Lessons from a nanobody designed against a SnoaL-like domain

A methionine flanked by two prolines, in a loop otherwise rich in glutamate, was the most distinctive residue of this site. The target was a SnoaL-like domain protein from Crateriforma conspicua, and the binder was a nanobody of 116 residues. Every structure here was predicted, and every verdict on binding was calculated from those models rather than measured.

Target sequence: MNEAEVKATVDRFIDAWNAKDLASFAECFVEDGDFVNVVAQKAEGSDAIAKMHKHAFETVQSKSTLSLERLDIRELSDRLAGVDFWWKVVGSVSPEGEPMPERTGLIYFVIDSDEGKIVSGRNADYSEKRY

Starting nanobody: QVQLQESGGGLVQAGGSLRLSCVASGRISGSPWLVWFRQAPGKERKFVAAIFLGYTYYAESVKGRFTISRDNAKNTVHLQMNSLKPEDTAVYYCHSYDYFLGDSYWGKGTQVTVSS

In silico complex, binder last:
Amino acid sequence: MNEAEVKATVDRFIDAWNAKDLASFAECFVEDGDFVNVVAQKAEGSDAIAKMHKHAFETVQSKSTLSLERLDIRELSDRLAGVDFWWKVVGSVSPEGEPMPERTGLIYFVIDSDEGKIVSGRNADYSEKRY
Amino acid sequence: QVQLQESGGGLVQAGGSLRLSCVASGRISGSPWLVWFRQAPGKERKFVAAIFLGYTYYAESVKGRFTISRDNAKNTVHLQMNSLKPEDTAVYYCHSYDYFLGDSYWGKGTQVTVSS
């Protein structure tokens, strides 16, 4: 597994998310990739994954910034990596325009380091008092 | 489809307390955005408090006096209102918003009246 390409793949995800650009965001995933968001909704296919984020990118996340807090990489095979991506988001707003506190969470990625693309993502938002 | 029903409103003297509840029926995604708004007579509807994934948010005018909480097992959100003032008099609305899907649902409201 190519660790430098895994890190580059994560960087492209962060850049696309921060650009709020659906085309670049879709390009981060393999065509038949999947993603589960923080509210347990699932998207199947790179275009569906981008569409799932469209409304949030246009509203509550339109001015926010995603950053990497910690990255843990585990080799799964010669090609695949399991990745713990610990994220932070600042600058979100409510649909009514109220400032939201920073949020932290974890995405588990499966990354194909030969393709430099994400195969699967599972996102969890966490806090001290979770529901 | 989601239906929201508020309860717990009423008449209370200044300095008193009330606890509002909002019960959601139907399917709500596992951690929906849940908000309390209020609307005084002749005024626009204003944000009061919200809860999402355990994060809580408050309008400045109610910080330290109001507490939002959620009971996921009962699909219910609560607003504990302490140290009530006459300016808290309003119809209080529960609102559910799914900013991933764009779905928005409003309750019918519950009247809170704070006498001096």

Residues were numbered sequentially along each chain, without an antibody numbering scheme. Each design was made from, and compared with, the best one so far, called the reference. The first reference was the starting nanobody, which could not be placed reliably on the target.

Design 1 made the swaps L53->S/G102->T, in the binder's CDR2 and CDR3. Neither old residue had known contacts. With this pair, the binder was predicted to bind less tightly. Its position stayed uncertain, so no contact explained the decline.

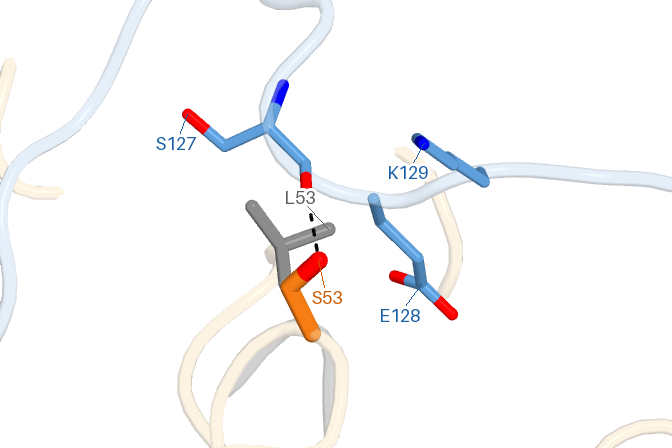
L53->S near target S127, E128 and K129, with the old binder laid onto the new pose; close-ups show old side chains in gray, new ones in orange and target residues in blue. Only one of the repeated predictions is pictured each time, with dashes for its possible hydrogen bonds; the text goes by what most predictions agree on, which may be fewer bonds.

Design 2 carried S29->F/L101->G, adding an aromatic ring to CDR1 and removing a side chain from CDR3, at positions with no established partners. For this variant, expected binding was weaker than the reference's. Again there was no dependable model of the complex to say why.

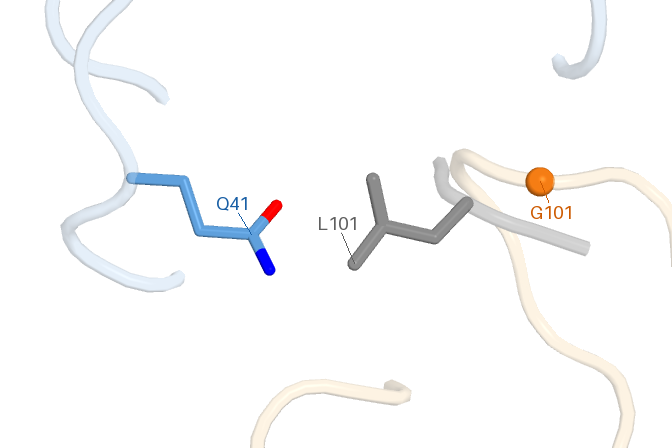
L101->G beside target Q41.

Design 3 changed two CDR2 residues of unknown contacts, L53->I/Y55->E. Applied to the starting binder, the pair was predicted to be detrimental. Isoleucine for leucine was a modest change and a carboxylate for an aromatic ring a drastic one, but their effects could not be separated, and the pose remained unresolved.

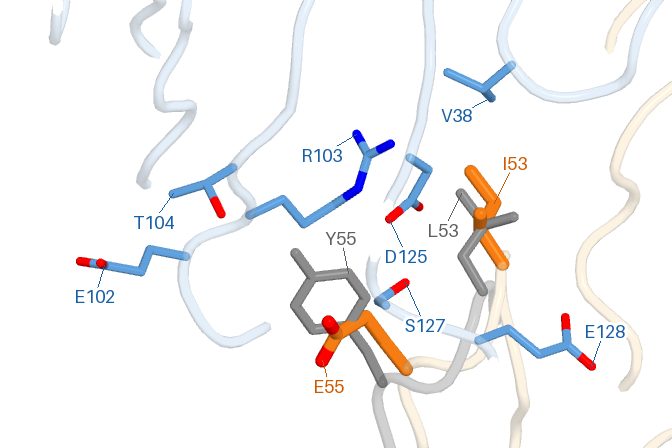
L53->I/Y55->E with target V38, R103, T104 and D125.

Design 4 tested L53->G alone, stripping the side chain from that same unplaced leucine. Modelled engagement of the target waned. No trustworthy pose emerged, but this single swap suggested that the leucine contributed something, perhaps hydrophobic surface or restraint on the loop.

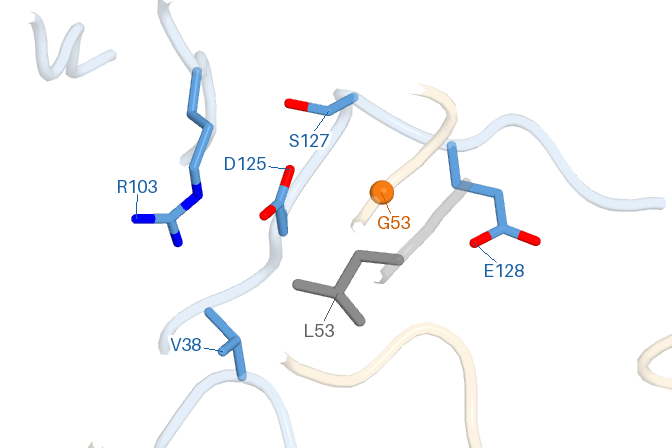
L53->G with target V38, R103 and D125.

Design 5 put L53->Y/Y55->R into CDR2, where the old residues still had no assigned partners. With these swaps, the binder appeared in the prediction to hold the target less tightly. The placement was unreliable, and a positive charge at binder position 55 had brought no rescue in this pairing.

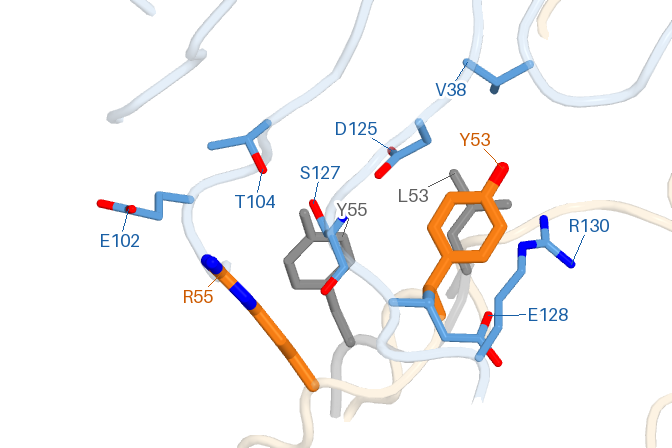
L53->Y/Y55->R with target V38, T104, D125 and E128.

Design 6 combined W33->L/Y55->K, replacing aromatic residues of undetermined contacts in CDR1 and CDR2. Its binding was expected to fall below the reference's. It too lacked a settled pose, and the starting sequence remained the reference.

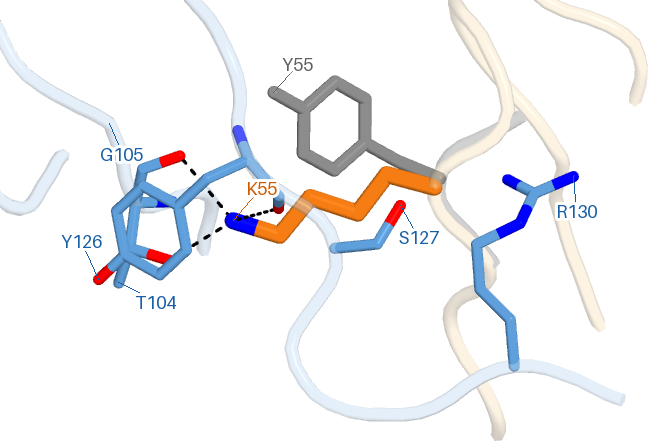
Y55->K near target T104, Y126 and S127, with the old binder laid onto the new pose.

Design 7 made one swap, S29->Y, at a CDR1 serine with no known partner. It was predicted to be roughly neutral for binding. The tyrosine only grazed the target's Q41, presumably too little contact to matter, and the swap was not kept.

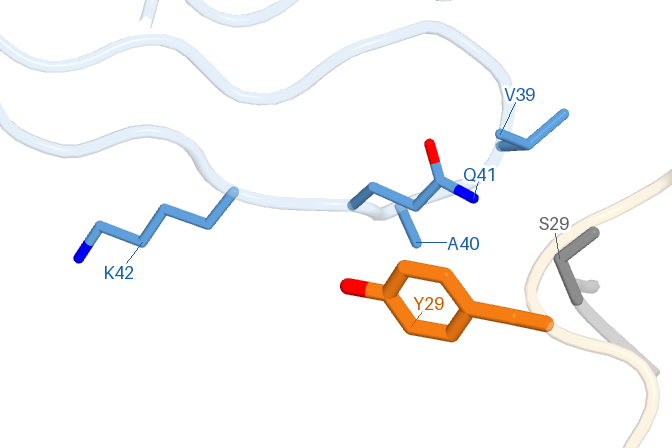
S29->Y beside target V39, A40, Q41 and K42.

Design 8 introduced W33->M/Y57->W in CDR1 and CDR2, again at positions without defined contacts. Predicted engagement intensified greatly. The binder's M33 now lay against the target's P95 and M100, and its W57 against the target's M100 and P101. A flexible methionine can mould itself to nonpolar neighbors, and a broad tryptophan ring stacks well on proline, so the pair probably gripped this loop together. Neither swap was tested alone. Both were carried forward in the new reference.

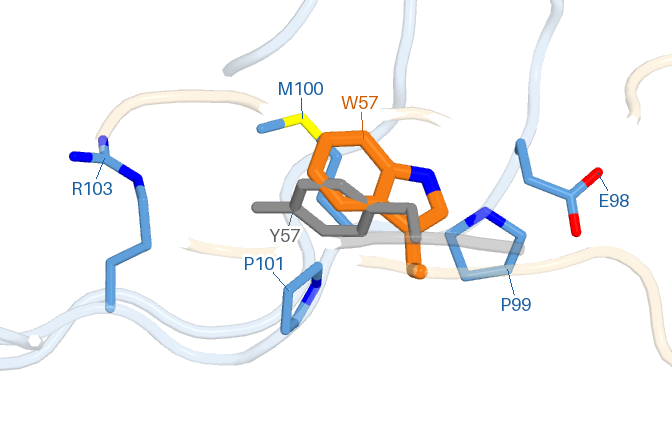
Y57->W with target P99, M100, P101 and R103.

Design 9 added G30->S/L53->Y. In the reference, the binder's G30 in CDR1 brushed the target's V39, while its L53 rested on the target's V38 and D125. With these swaps, the binder was predicted to bind less tightly. The new serine hydrogen-bonded to target Q41, and the tyrosine leaned on target V38 and V39. In CDR3, Y97 gained a hydrogen bond to target T59, and Y99 gained contact with target A56 but lost its hydrogen bond to target R103. That loss may have mattered, though the contacts gave no clear explanation. New hydrogen bonds did not guarantee a better design, and both swaps were dropped.

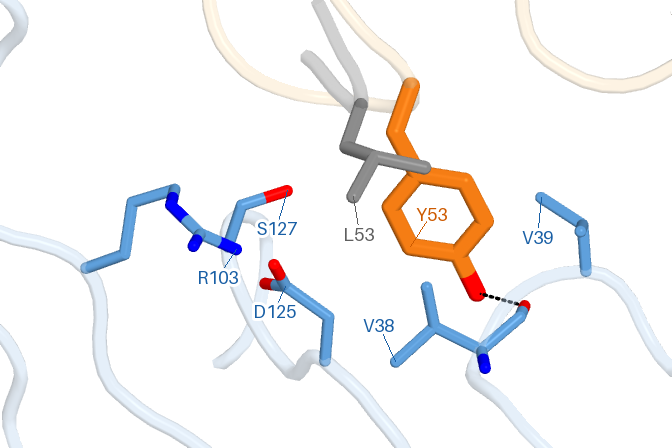
L53->Y with target V38, V39, R103 and D125.

Design 10 changed CDR3 with L101->T/D103->E. The leucine had lightly touched the target's Q41 and H55, and the aspartate had no stable partner. For this variant, expected binding was stronger than the reference's. The threonine only skimmed target H55, and the glutamate found no lasting contact. The gains came nearby, where the binder's Y99 settled against target A56 and the backbone of its G102 hydrogen-bonded to target H55. The swaps may have let CDR3 sit better along that helix. This design became the reference.

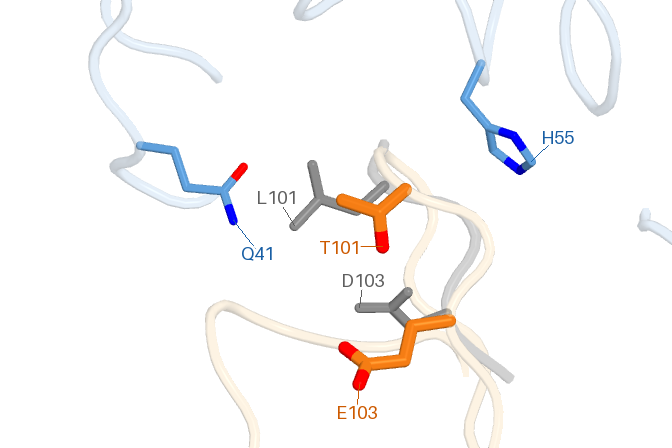
L101->T/D103->E with target Q41 and H55.

Design 11 made the single swap S104->D, at a CDR3 serine that had no steady hold on the target. It was predicted to be beneficial and was carried forward. The aspartate had no steady contact either, so any effect was probably indirect, perhaps through loop shape or overall charge.

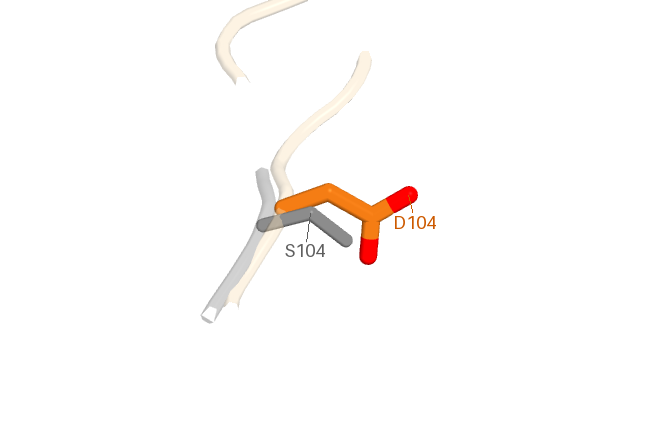
S104->D, with no target residue close enough to be drawn.

Design 12 placed F52->N/G54->S in CDR2. The phenylalanine had made glancing contact with the target's M100 and R103, and the glycine had no regular partner. Computed engagement waned sharply, and the binder could no longer be positioned with confidence. Asparagine offered little nonpolar surface to the target's methionine, and serine may have disfavored a turn that glycine allowed. Either could have been responsible, and neither was kept.

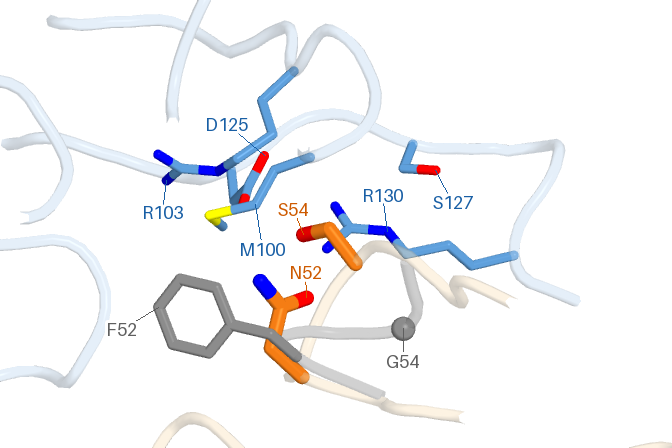
F52->N/G54->S with target M100, R103 and D125, the variant laid onto the earlier design's pose.

Design 13 paired Y55->F/D98->Q. The binder's Y55 in CDR2 had lain against the target's P101, R103 and S127, hydrogen-bonding to target D125 and to the backbone of target T104 and Y126. The binder's D98 in CDR3 had just reached target H55. With these swaps, the binder was predicted to bind far less tightly. The phenylalanine still contacted target R103, D125, Y126 and S127 but made no hydrogen bonds, and the glutamine had no stable contact. New packing of binder F52 on target V39, and of binder F100 on target M52, did not compensate. The missing hydroxyl was the likeliest cause, consistent with the earlier declines when glutamate, arginine or lysine replaced this tyrosine, although each came with a second swap. The reference stood.

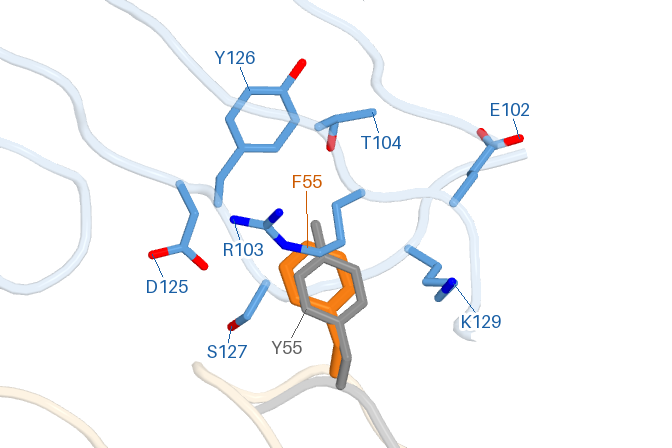
Y55->F with target R103, T104, D125 and Y126.

Design 14 enlarged two aromatic residues with F52->W/F100->Y. The binder's F52 in CDR2 had only marginal contact with target M100 and R103, while its F100 in CDR3 sat against target N37 and V39. Expected binding was stronger than the reference's. The tryptophan now packed firmly against target M100 and R103, the tyrosine kept the phenylalanine's partners, and the binder's W57 gained contact with target S94. The larger ring at position 52 plausibly filled space beside the methionine and arginine, both good partners for an aromatic face, though the tyrosine may have helped too. Both swaps entered the reference.

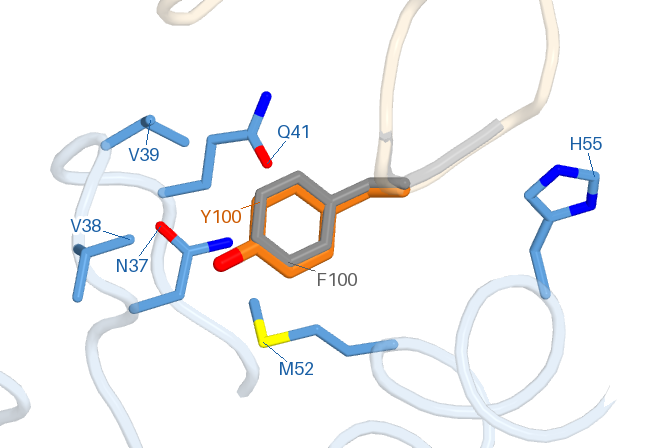
F100->Y with target N37, V39, M52 and H55.

Design 15 altered CDR3 with Y97->L/T101->N. The tyrosine had hydrogen-bonded to the target's H55 and rested on its P95, and the threonine had grazed that same histidine. Applied to this binder, the pair was predicted to be severely detrimental. Leucine kept the proline contact but could not make the hydrogen bond, and asparagine still only brushed the histidine. The binder's G102 also lost its bond to target H55, its M33 lost target P95, and its W52 lost target M100, while its Y100 gained target V38. The tyrosine may have braced the interface by bridging helix and loop, but it was not changed alone. The swaps were discarded.

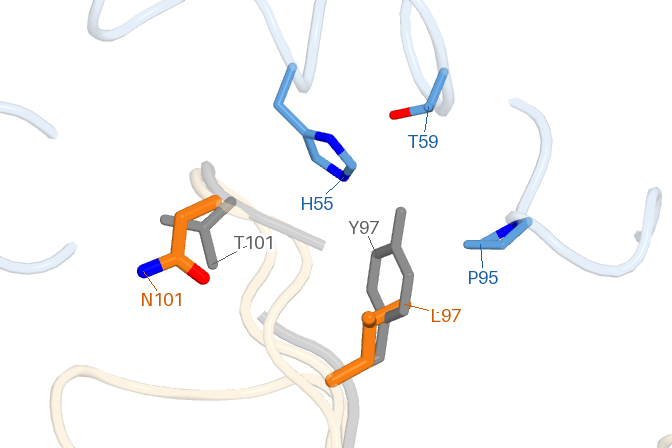
Y97->L/T101->N with target H55, T59 and P95.

Design 16 put two aspartates into CDR2, L53->D/G54->D. The leucine had been in loose contact with the target's V38, V39, R103, D125 and R130, and the glycine with its K129. Modelled engagement fell steeply, and no reliable pose remained. Despite the basic residues nearby, carboxylates may have been poorly suited to the target's valines and D125, and losing glycine may have strained the loop. The reference was retained.

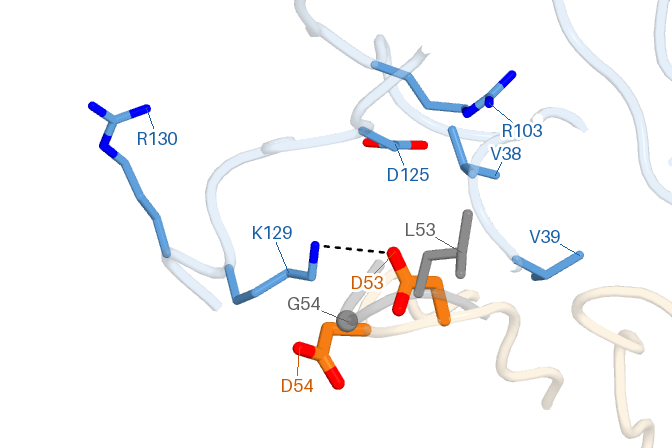
L53->D/G54->D with target V38, R103, D125, K129 and R130.

The best overall was design 14, which carried W33->M/F52->W/Y57->W/F100->Y/L101->T/D103->E/S104->D. It had a confidently modelled interface and was predicted to bind far better than the start.

Final nanobody: QVQLQESGGGLVQAGGSLRLSCVASGRISGSPMLVWFRQAPGKERKFVAAIWLGYTWYAESVKGRFTISRDNAKNTVHLQMNSLKPEDTAVYYCHSYDYYTGEDYWGKGTQVTVSS

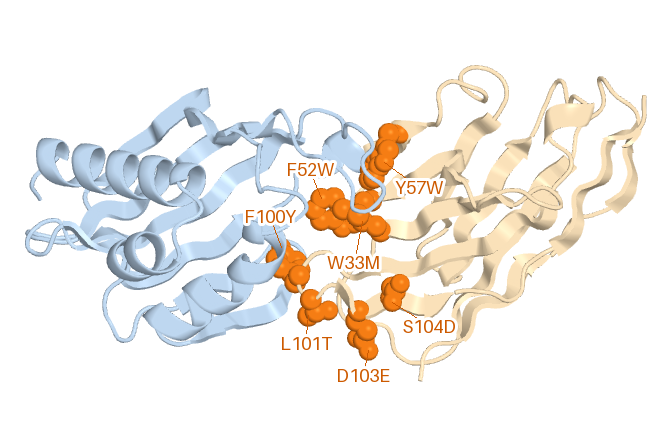
The whole final complex, with the target in pale blue, the binder in pale orange and the side chains that differ from the start as orange spheres.

The predictions favored, above all, a nonpolar and aromatic grip on the target's loop from S94 to P101. The binder's M33, W52 and W57 gathered around target M100, with M33 also reaching target V60 and P95, and W52 target R103. The framework residues F37 and F47, never varied, both met the same loop at target E96.

The models also favored tyrosines that both packed and hydrogen-bonded. Binder Y55 bonded to the backbone of target T104, and binder Y97 bonded to target H55 while resting on target P95. Binder Y99, also never varied, lay along target A56 and V60 and bonded to target Q61. An aromatic ring at binder position 100 covered target N37 and V39, and the backbone of binder G102 gave target H55 another partner. Threonine at 101 and acidic residues at 103 and 104 accompanied predicted gains with little or no direct contact.

The predictions argued against removing the hydroxyl-bearing rings at binder positions 55 and 97, putting a small polar residue at 52, replacing L53 or G54, and adding charge to CDR2. Most of these warnings came from paired swaps, so they applied more firmly to the combinations than to any single residue.